Side-chain substitutions in a minibinder against a DUF3775 protein

A proline, set in a loop just after a glycine and a histidine, offers a rigid, nonpolar ring on the surface of the DUF3775 domain-containing protein from Thioalkalivibrio. This largely acidic protein is the target of a helical minibinder of 93 residues. All structures and effects described here come from computation, not from experiment.

Target sequence: MPEPSNLLQVNPDIIQRLVDLARQIDSQEFTGIPEDPEVQAGSAEVVALTEQEFDSTADEFRSIINDLDPEQQQQVVALFRLGRGDYAFEEWEDALAEAREDWNVNTADYLLGHPMLSDSLTSGMILHGYSVE

Starting binder sequence: SKKKLSEEEIDYLVKIFVYAVRAFLDKAEKTSNPYFMFRKILNELIKKYKLRRKDAKKIIKKLMENEEFKELISQLSPEAIEKIYDFIKAFLN

The predicted pose of the binder on its target:
């Protein structure tokens, strides 16, 4: 497996923090969407427990992304897409080119709009040759 | 590998999604974050039913055409509606 770890322009510690924040967002305990919509309202309880925590964590995620240069933001998106399975590692430059073509000022919200964000970032980093906790 | 869902299973999960949206909105007197609501519902469905990305996207596309869903979100502020559609656009991409 190729190991191009020195090709990223983003400090791996910054990516690790993004993964950690995404894990907090993604790891909220599942209280159950009902099997039968007519029987239960369990989702209301979950909303009350987590909304404020999500807002503060997402704000930190946005702050970190927004402090990166556009090229660095494009690399984070490419890592996400690689980990999501859109690209094989050999297609890294294609993933980067797509991320550059798609880039806008709302990169953080694009990433946050994806469930399983932490798994995708983790897998992308591993495929790109970095260790992730 | 994850299982492909039938059209009937997709339609059922759209109904579950609409129910979850209604439950969030009925509780949220000061609902502030449609982003959180939509992301949470989708994440929980993906985890519970081990959804492939293609099936999750199909659920969202059918949800966008669902009349009950459209009626539910029409009661929200224009800003909230925009954030829901921004989330959907991000997710589908």
């Amino acid at each position: 497996m190729p190991e191009p770890s020195n090709l990223l322009q983003v400090n791996p510690d910054i990516i690790q923090r993004l993964v950690d924040l995404a894990r907090q967002i993604d790891s909220q305990e599942f209280t159950g969407i009902p099997e039968d919509p007519e029987v239960q309202a369990g989702s209301a309880e979950v909303v009350a427990l987590t909304e404020q925590e999500f807002d503060s964590t997402a704000d930190e995620f946005r702050s970190i992304i927004n402090d990166l240069d556009p090229e660095q933001q494009q690399q984070v998106v490419a890592l996400f897409r690689l980990g999501r399975g859109d690209y094989a590692f050999e297609e890294w430059e294609d993933a980067l080119a797509e991320a550059r073509e798609d880039w806008n000022v709302n990169t953080a919200d694009y990433l946050l709009g994806h469930p399983m964000l932490s798994d995708s970032l983790t897998s992308g980093m591993i495929l790109h040759g970095y260790s992730v906790e | 590998s994850k299982k492909k869902l039938s059209e009937e299973e997709i339609d059922y999960l759209v109904k579950i999604f609409v129910y979850a949206v209604r439950a969030f909105l009925d509780k949220a007197e000061k609902t502030s974050n449609p982003y959180f609501m939509f992301r949470k519902i989708l994440n929980e469905l993906i985890k519970k039913y081990k959804l492939r990305r293609k099936d999750a996207k199909k659920i969202i596309k059918k949800l966008m055409e669902n009349e009950e869903f459209k009626e539910l979100i029409s009661q929200l502020s224009p800003e909230a509606i925009e954030k829901i559609y921004d989330f959907i656009k991000a997710f589908l991409n």

The proline is target P115. In the starting model, binder L42, N43 and I46 from helix 2 gather around it, along with F91 from helix 5. Nearby, binder R39 forms a salt bridge with target D26, and binder Y35 and F36 lie against target F54. Each round alters the running best, which at first is this starting binder.

Round 1 makes the substitution L45R, and in silico the variant's affinity declines relative to the running best. The helix 2 leucine rests against target I33, whereas the arginine variant cannot be placed reliably on the target. A charged group is probably a poor partner for that nonpolar side chain, and the leucine stays.

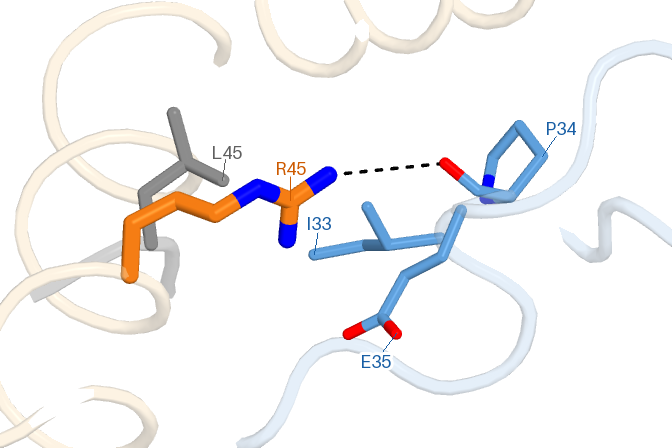
Binder L45R is shown near target I33, P34 and E35, with the old side chain gray, the new one orange and target residues blue. Each close-up shows one of several predicted models, with close polar atoms joined by dashes; the text follows the consensus of the predictions, so the two can differ.

In round 2, given I16Y, N33G, F87P and N93L, predicted binding drops, and no dependable bound arrangement emerges. Beforehand, binder loop residue N33 hydrogen-bonds to target E51 and D55, binder F87 touches target G113, and the backbone of binder N93 bonds to target R84 and Y110. Binder I16 is peripheral. Glycine removes a bonding side chain and proline may disrupt helix 5, but no single substitution can be blamed.

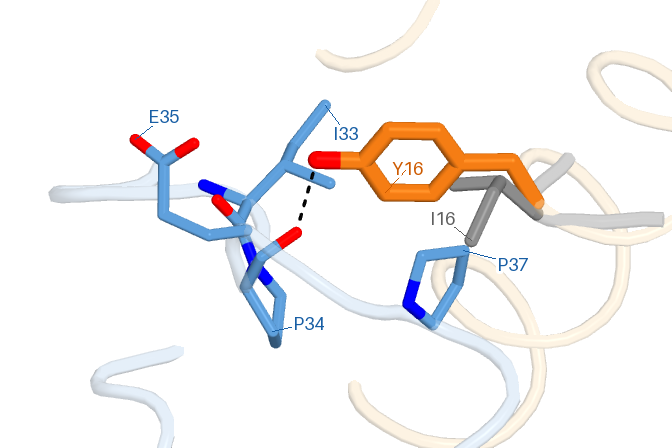
Binder I16Y is shown beside target I33, P34, E35 and P37.

For round 3, modeling suggests that F24R, I41L, K48R and A90M together loosen binding greatly. In the running best, binder F24 meets target V47, binder A90 meets target Y110 and H114, and the other two only graze target I33. The variant has no well-defined position on the target, so contacts cannot separate the four effects.

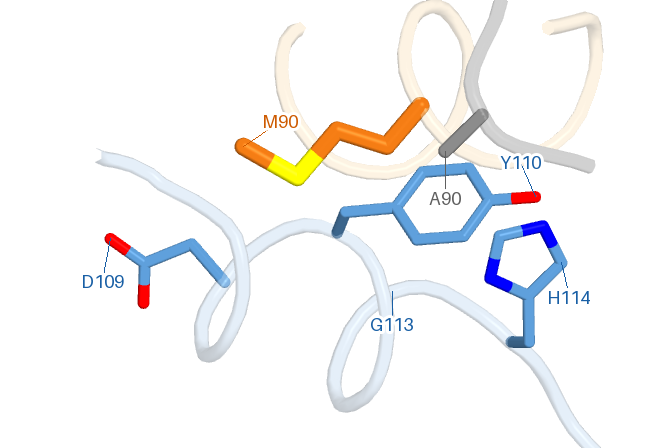
Binder A90M is shown with target D109, Y110, G113 and H114.

Introduced in round 4, F36Y produces essentially no net change in computed binding. This helix 2 ring keeps its contact with target F54 while exchanging target T50 and E51 for L49, and binder K47 loses a hydrogen bond to the backbone of target D26. The site seems to accommodate the hydroxyl without profiting from it, so phenylalanine remains.

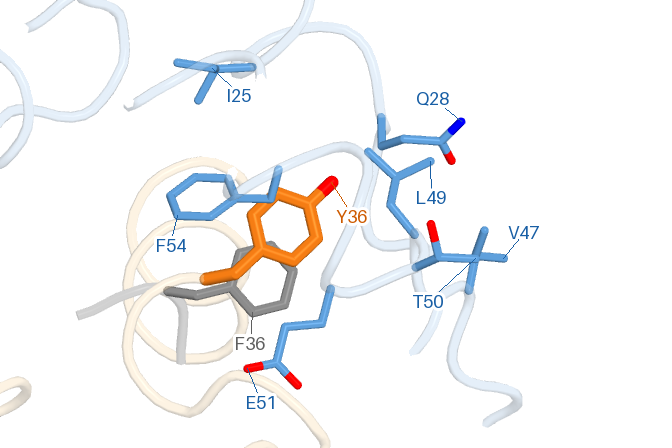
Binder F36Y is shown among target L49, T50, E51 and F54.

Following K40L in round 5, the binder is expected to bind much more tightly. The lysine in helix 2 only brushes target Q28 and E29, while leucine settles against both and reaches target F30 and V47 as well. A positive charge might seem suited to an acidic target, but this lysine makes no salt bridge, and covering the local nonpolar surface appears to be worth far more. K40L is carried forward.

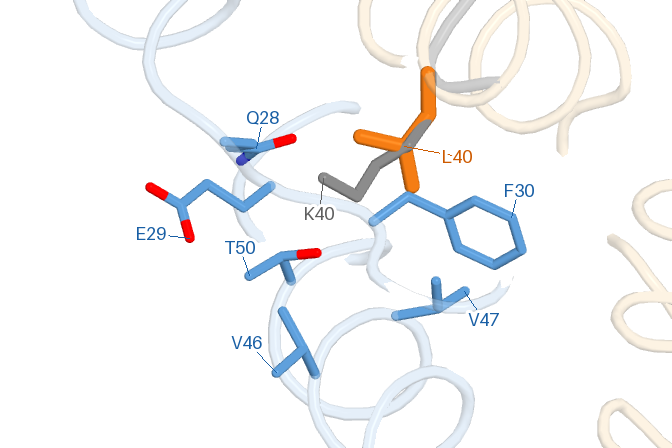
Binder K40L is shown with target Q28, E29, F30 and V47.

In round 6, F87W gives a predicted affinity that is compromised. The tryptophan in helix 5 still touches target G113 and adds a hydrogen bond to its backbone. Elsewhere, binder Y35 gains contact with the same glycine, but binder R39 parts from target F54. The larger ring may disturb its neighbors, although the contacts do not clearly explain the loss.

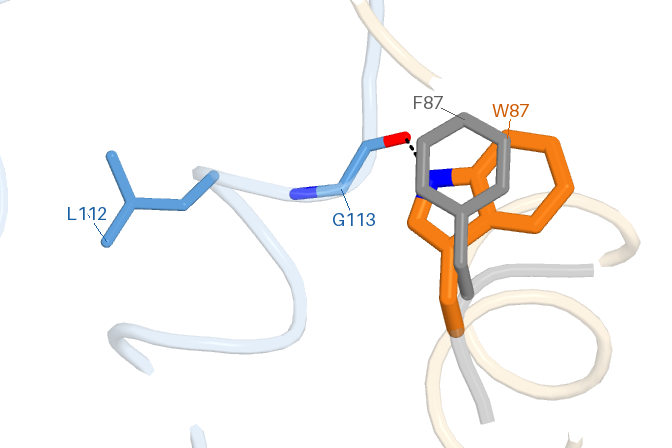
Binder F87W is shown next to target L112 and G113.

Round 7 tests F36L, and the variant's computed affinity falls far below that of the running best. Leucine keeps target E51 and F54 but no longer reaches target T50, and binder L40 loses touch with target F30. Since tyrosine is tolerated here and leucine is not, the position probably needs the breadth of an aromatic ring.

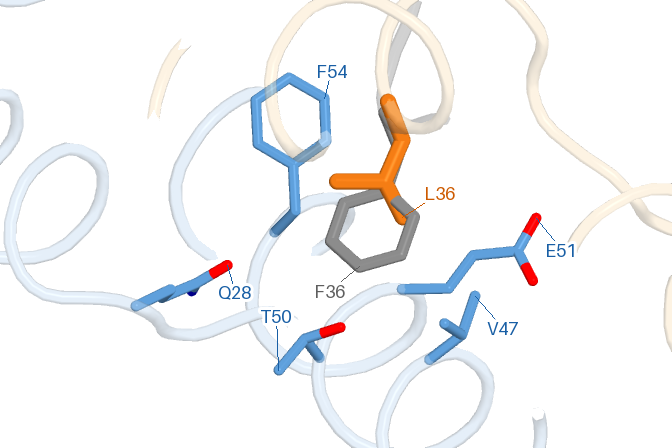
Binder F36L is shown among target T50, E51 and F54.

With I41F in round 8, modeled binding drops sharply. In the running best this helix 2 isoleucine lies against target F30, and phenylalanine does the same, so the contacts leave the result unexplained. One possibility is that the larger, rigid ring fits poorly in the available space.

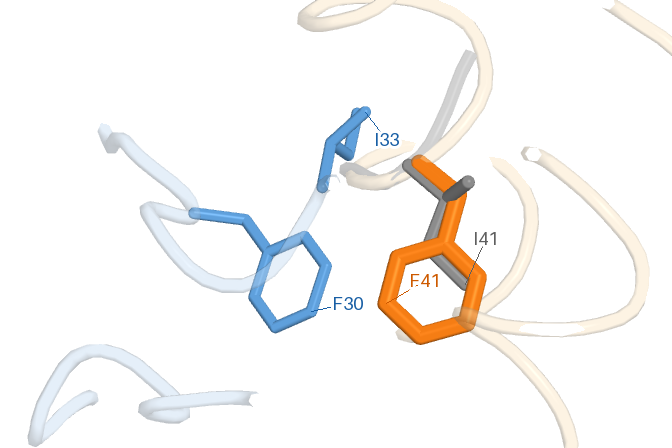
Binder I41F is shown with target F30 and I33.

The modeled complex in round 9 suggests that N43D loosens binding considerably. Both side chains touch target P115 from helix 2, but the asparagine also hydrogen-bonds to the backbone of target D26. Aspartate has nearly the same shape, yet it lacks the donor amide and brings a negative charge close to that acidic residue. The lost bond and the repulsion are the likely causes.

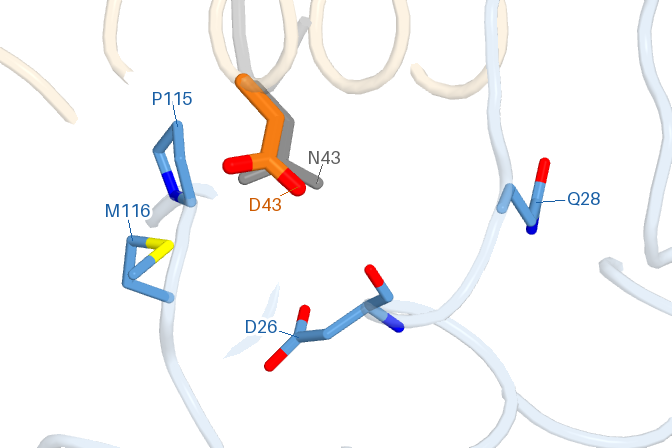
Binder N43D is shown with target D26, Q28, P115 and M116.

Introduced together in round 10, L40V, L42R, K48E and F91D produce a large loss in predicted binding, with no credible placement of the binder. Valine shortens the side chain covering target F30, and glutamate reverses a charge that pairs with target E35 in the running best. The other two substitutions put charges where nonpolar groups meet target P115. Any of these could contribute.

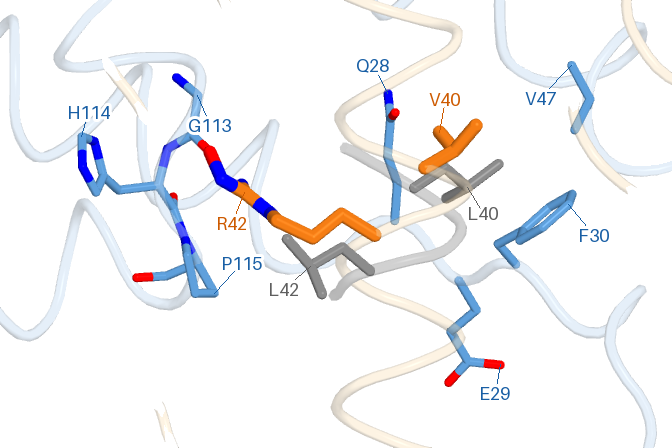
Binder L40V and L42R are shown with target Q28, E29, F30, V47 and P115.

After L42E in round 11, the binder is expected to bind much less tightly. Glutamate still touches target P115 from helix 2, while the backbone of binder N93 loses its hydrogen bond to target R84. Keeping a contact does not mean keeping its value: a carboxylate against a proline ring probably gives up water without finding a polar partner in return.

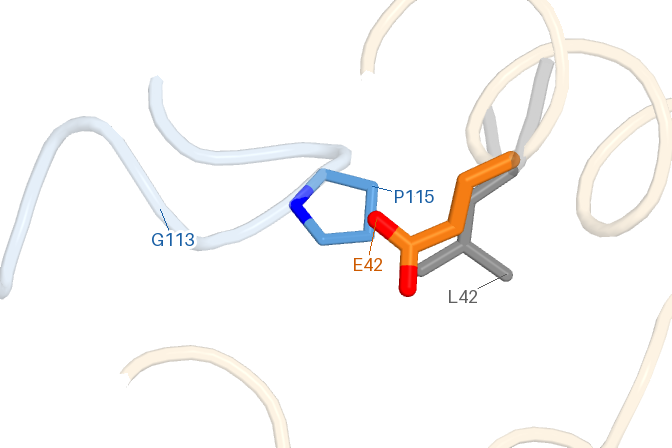
Binder L42E is shown beside target G113 and P115.

In round 12, Y35F gives a computed affinity that is greatly improved. This helix 2 tyrosine hydrogen-bonds to the target backbone in the starting model, but in the running best it only leans on target F54. Phenylalanine retains that contact and adds target L112 and G113. Removing the hydroxyl apparently lets the ring sit closer without burying a polar group. Y35F joins K40L in the running best.

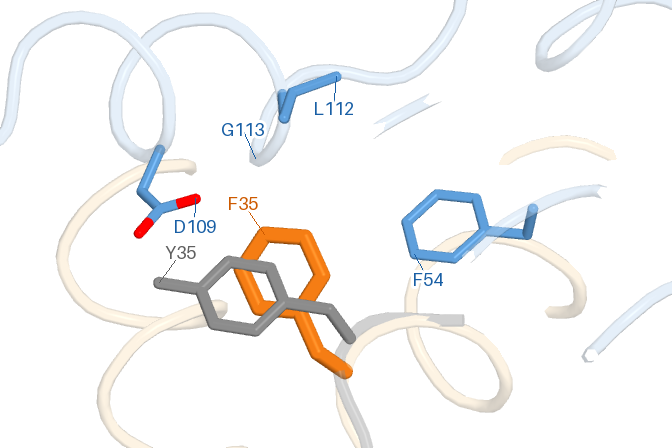
Binder Y35F is shown with target F54, D109, L112 and G113.

Round 13 combines Y19E, A20S, F24Y and F38M, and in silico the variant's affinity improves over the running best. In helix 1, binder Y24 keeps the phenylalanine's contact with target F30, adds target V47 and E51, and hydrogen-bonds to that glutamate. Binder E19 gives up target P34, binder S20 only skims target F30 and I33, and position 38 in helix 2 has no lasting target contact before or after.

The surroundings also shift: binder K27, F36 and R39 gain target A41, Q28 and P115 respectively, while binder F35 loses target F54. The new tyrosine is a plausible source of the gain, but no variant isolates it. All four substitutions are carried forward.

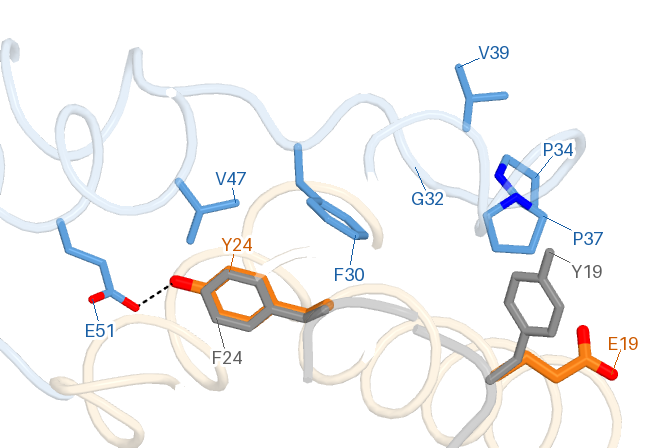
Binder F24Y and Y19E are shown with target F30, P34, V47 and E51.

Given F35L in round 14, predicted binding drops. Leucine touches target F54 in place of L112 and G113. Although binder E44 gains target E29, binder T31 and S32 each lose a hydrogen bond to target E51, and binder L45 leaves target I33. Taken with the tyrosine result, this suggests that the position favors a ring with no polar tip.

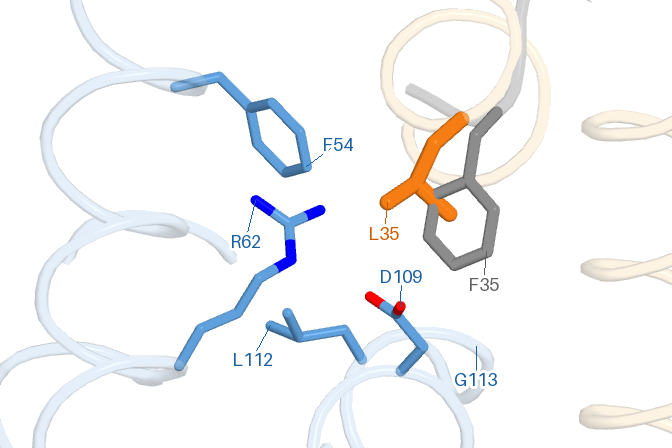
Binder F35L is shown with target F54, L112 and G113.

For round 15, the modeled complex suggests that N93H leaves binding about the same. This terminal residue bonds to target R84 and Y110 through its backbone, which histidine preserves. The new side chain touches target Y110 and hydrogen-bonds to target D102, but such additions may be worth little at a mobile chain end. Asparagine is retained.

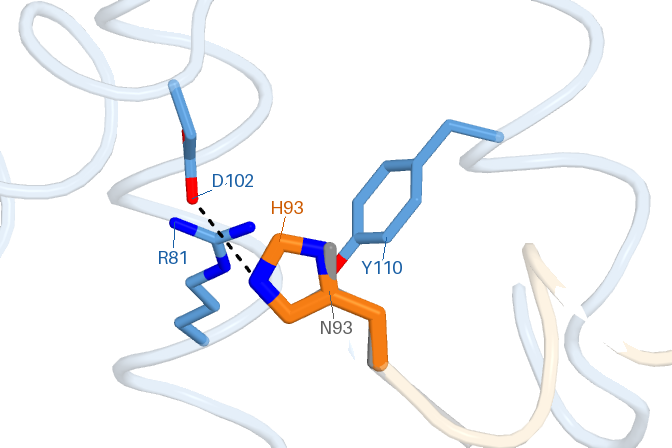
Binder N93H is shown near target R81, D102 and Y110.

Introduced in round 16, K27I produces no appreciable change in computed binding. The helix 1 lysine touches target A41, whereas isoleucine meets target F30, G42, S43, A44 and V47. The backbone of binder S32 loses its hydrogen bond to target E51, which may offset the wider packing. The substitution is not kept.

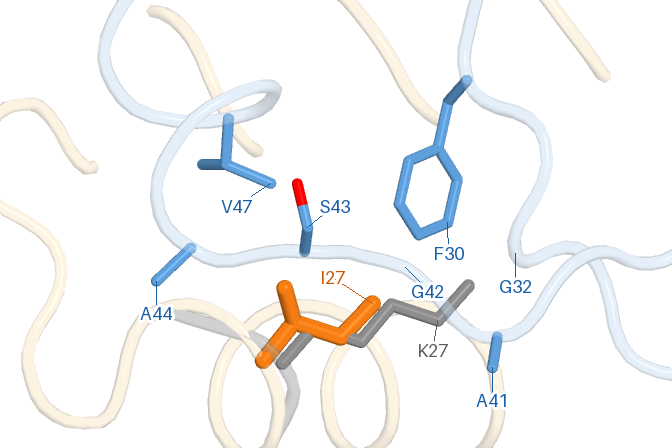
Binder K27I is shown among target F30, A41, G42, S43, A44 and V47.

Following A90I in round 17, the binder is expected to bind about as tightly as the running best. The helix 5 isoleucine keeps the contact with target Y110 and the backbone bond to target H114, and it adds target G113. Meanwhile binder K27 moves from target A41 to V47, and binder T31 and S32 each lose a bond to target E51. Gains and losses may cancel, and alanine stays.

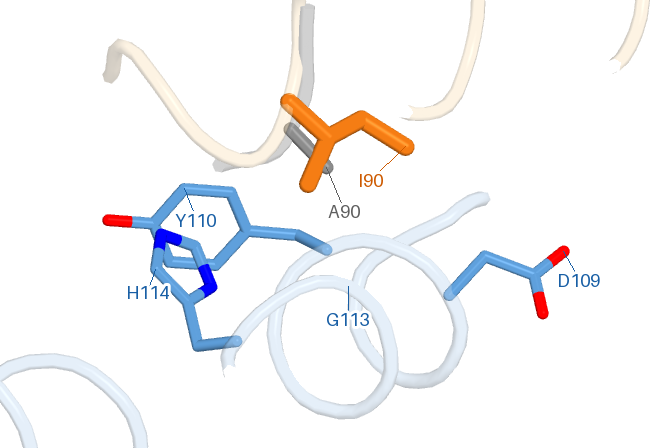
Binder A90I is shown with target Y110, G113 and H114.

In round 18, I16L gives a predicted affinity that is roughly conserved. Both isomers reach target P34 from helix 1. Leucine also touches target E35, while binder S32 loses a hydrogen bond to target E51. This edge of the interface seems indifferent to where the side chain branches, and the running best stands.

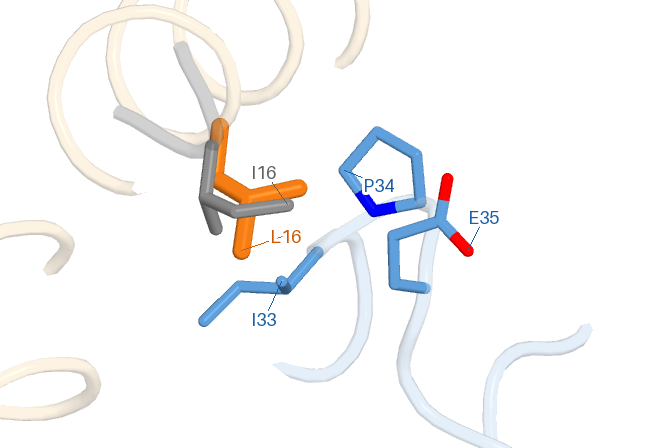
Binder I16L is shown beside target I33, P34 and E35.

The best design overall is the one from round 13, carrying Y19E, A20S, F24Y, Y35F, F38M and K40L. Its interface is modeled with confidence, and its predicted binding is far better than that of the starting binder.

Final binder sequence: SKKKLSEEEIDYLVKIFVESVRAYLDKAEKTSNPFFMMRLILNELIKKYKLRRKDAKKIIKKLMENEEFKELISQLSPEAIEKIYDFIKAFLN

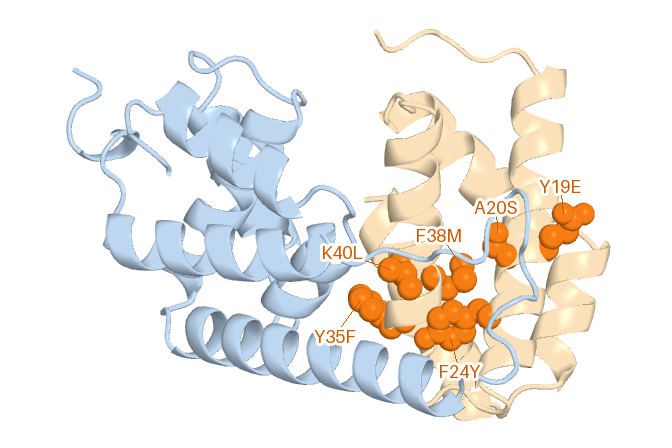
The whole final complex is shown with the target pale blue, the binder pale orange and the side chains that differ from the start as orange spheres.

Against this target, the predictions favor a closely fitted, largely nonpolar face on binder helix 2. That means phenylalanine at position 35 against target L112 and G113, an aromatic ring at 36 against target F54, and leucine at 40 with isoleucine at 41 against target F30. Leucines at binder positions 42 and 45 suit target P115 and I33 respectively.

The favored polar groups have definite partners. Binder N43 bonds to the backbone of target D26, and binder R39, which is never varied, pairs with that residue's charge. Binder Y24 bonds to target E51, though its benefit is seen only alongside other substitutions. Binder positions 16, 27, 90 and 93 tolerate the single substitutions tried, but their extra contacts bring no predicted gain. In the binder, the predictions argue against charge at 42 or 45, an acid at 43, leucine in place of the rings at 35 or 36, and added bulk in the form of phenylalanine at 41 or tryptophan at 87.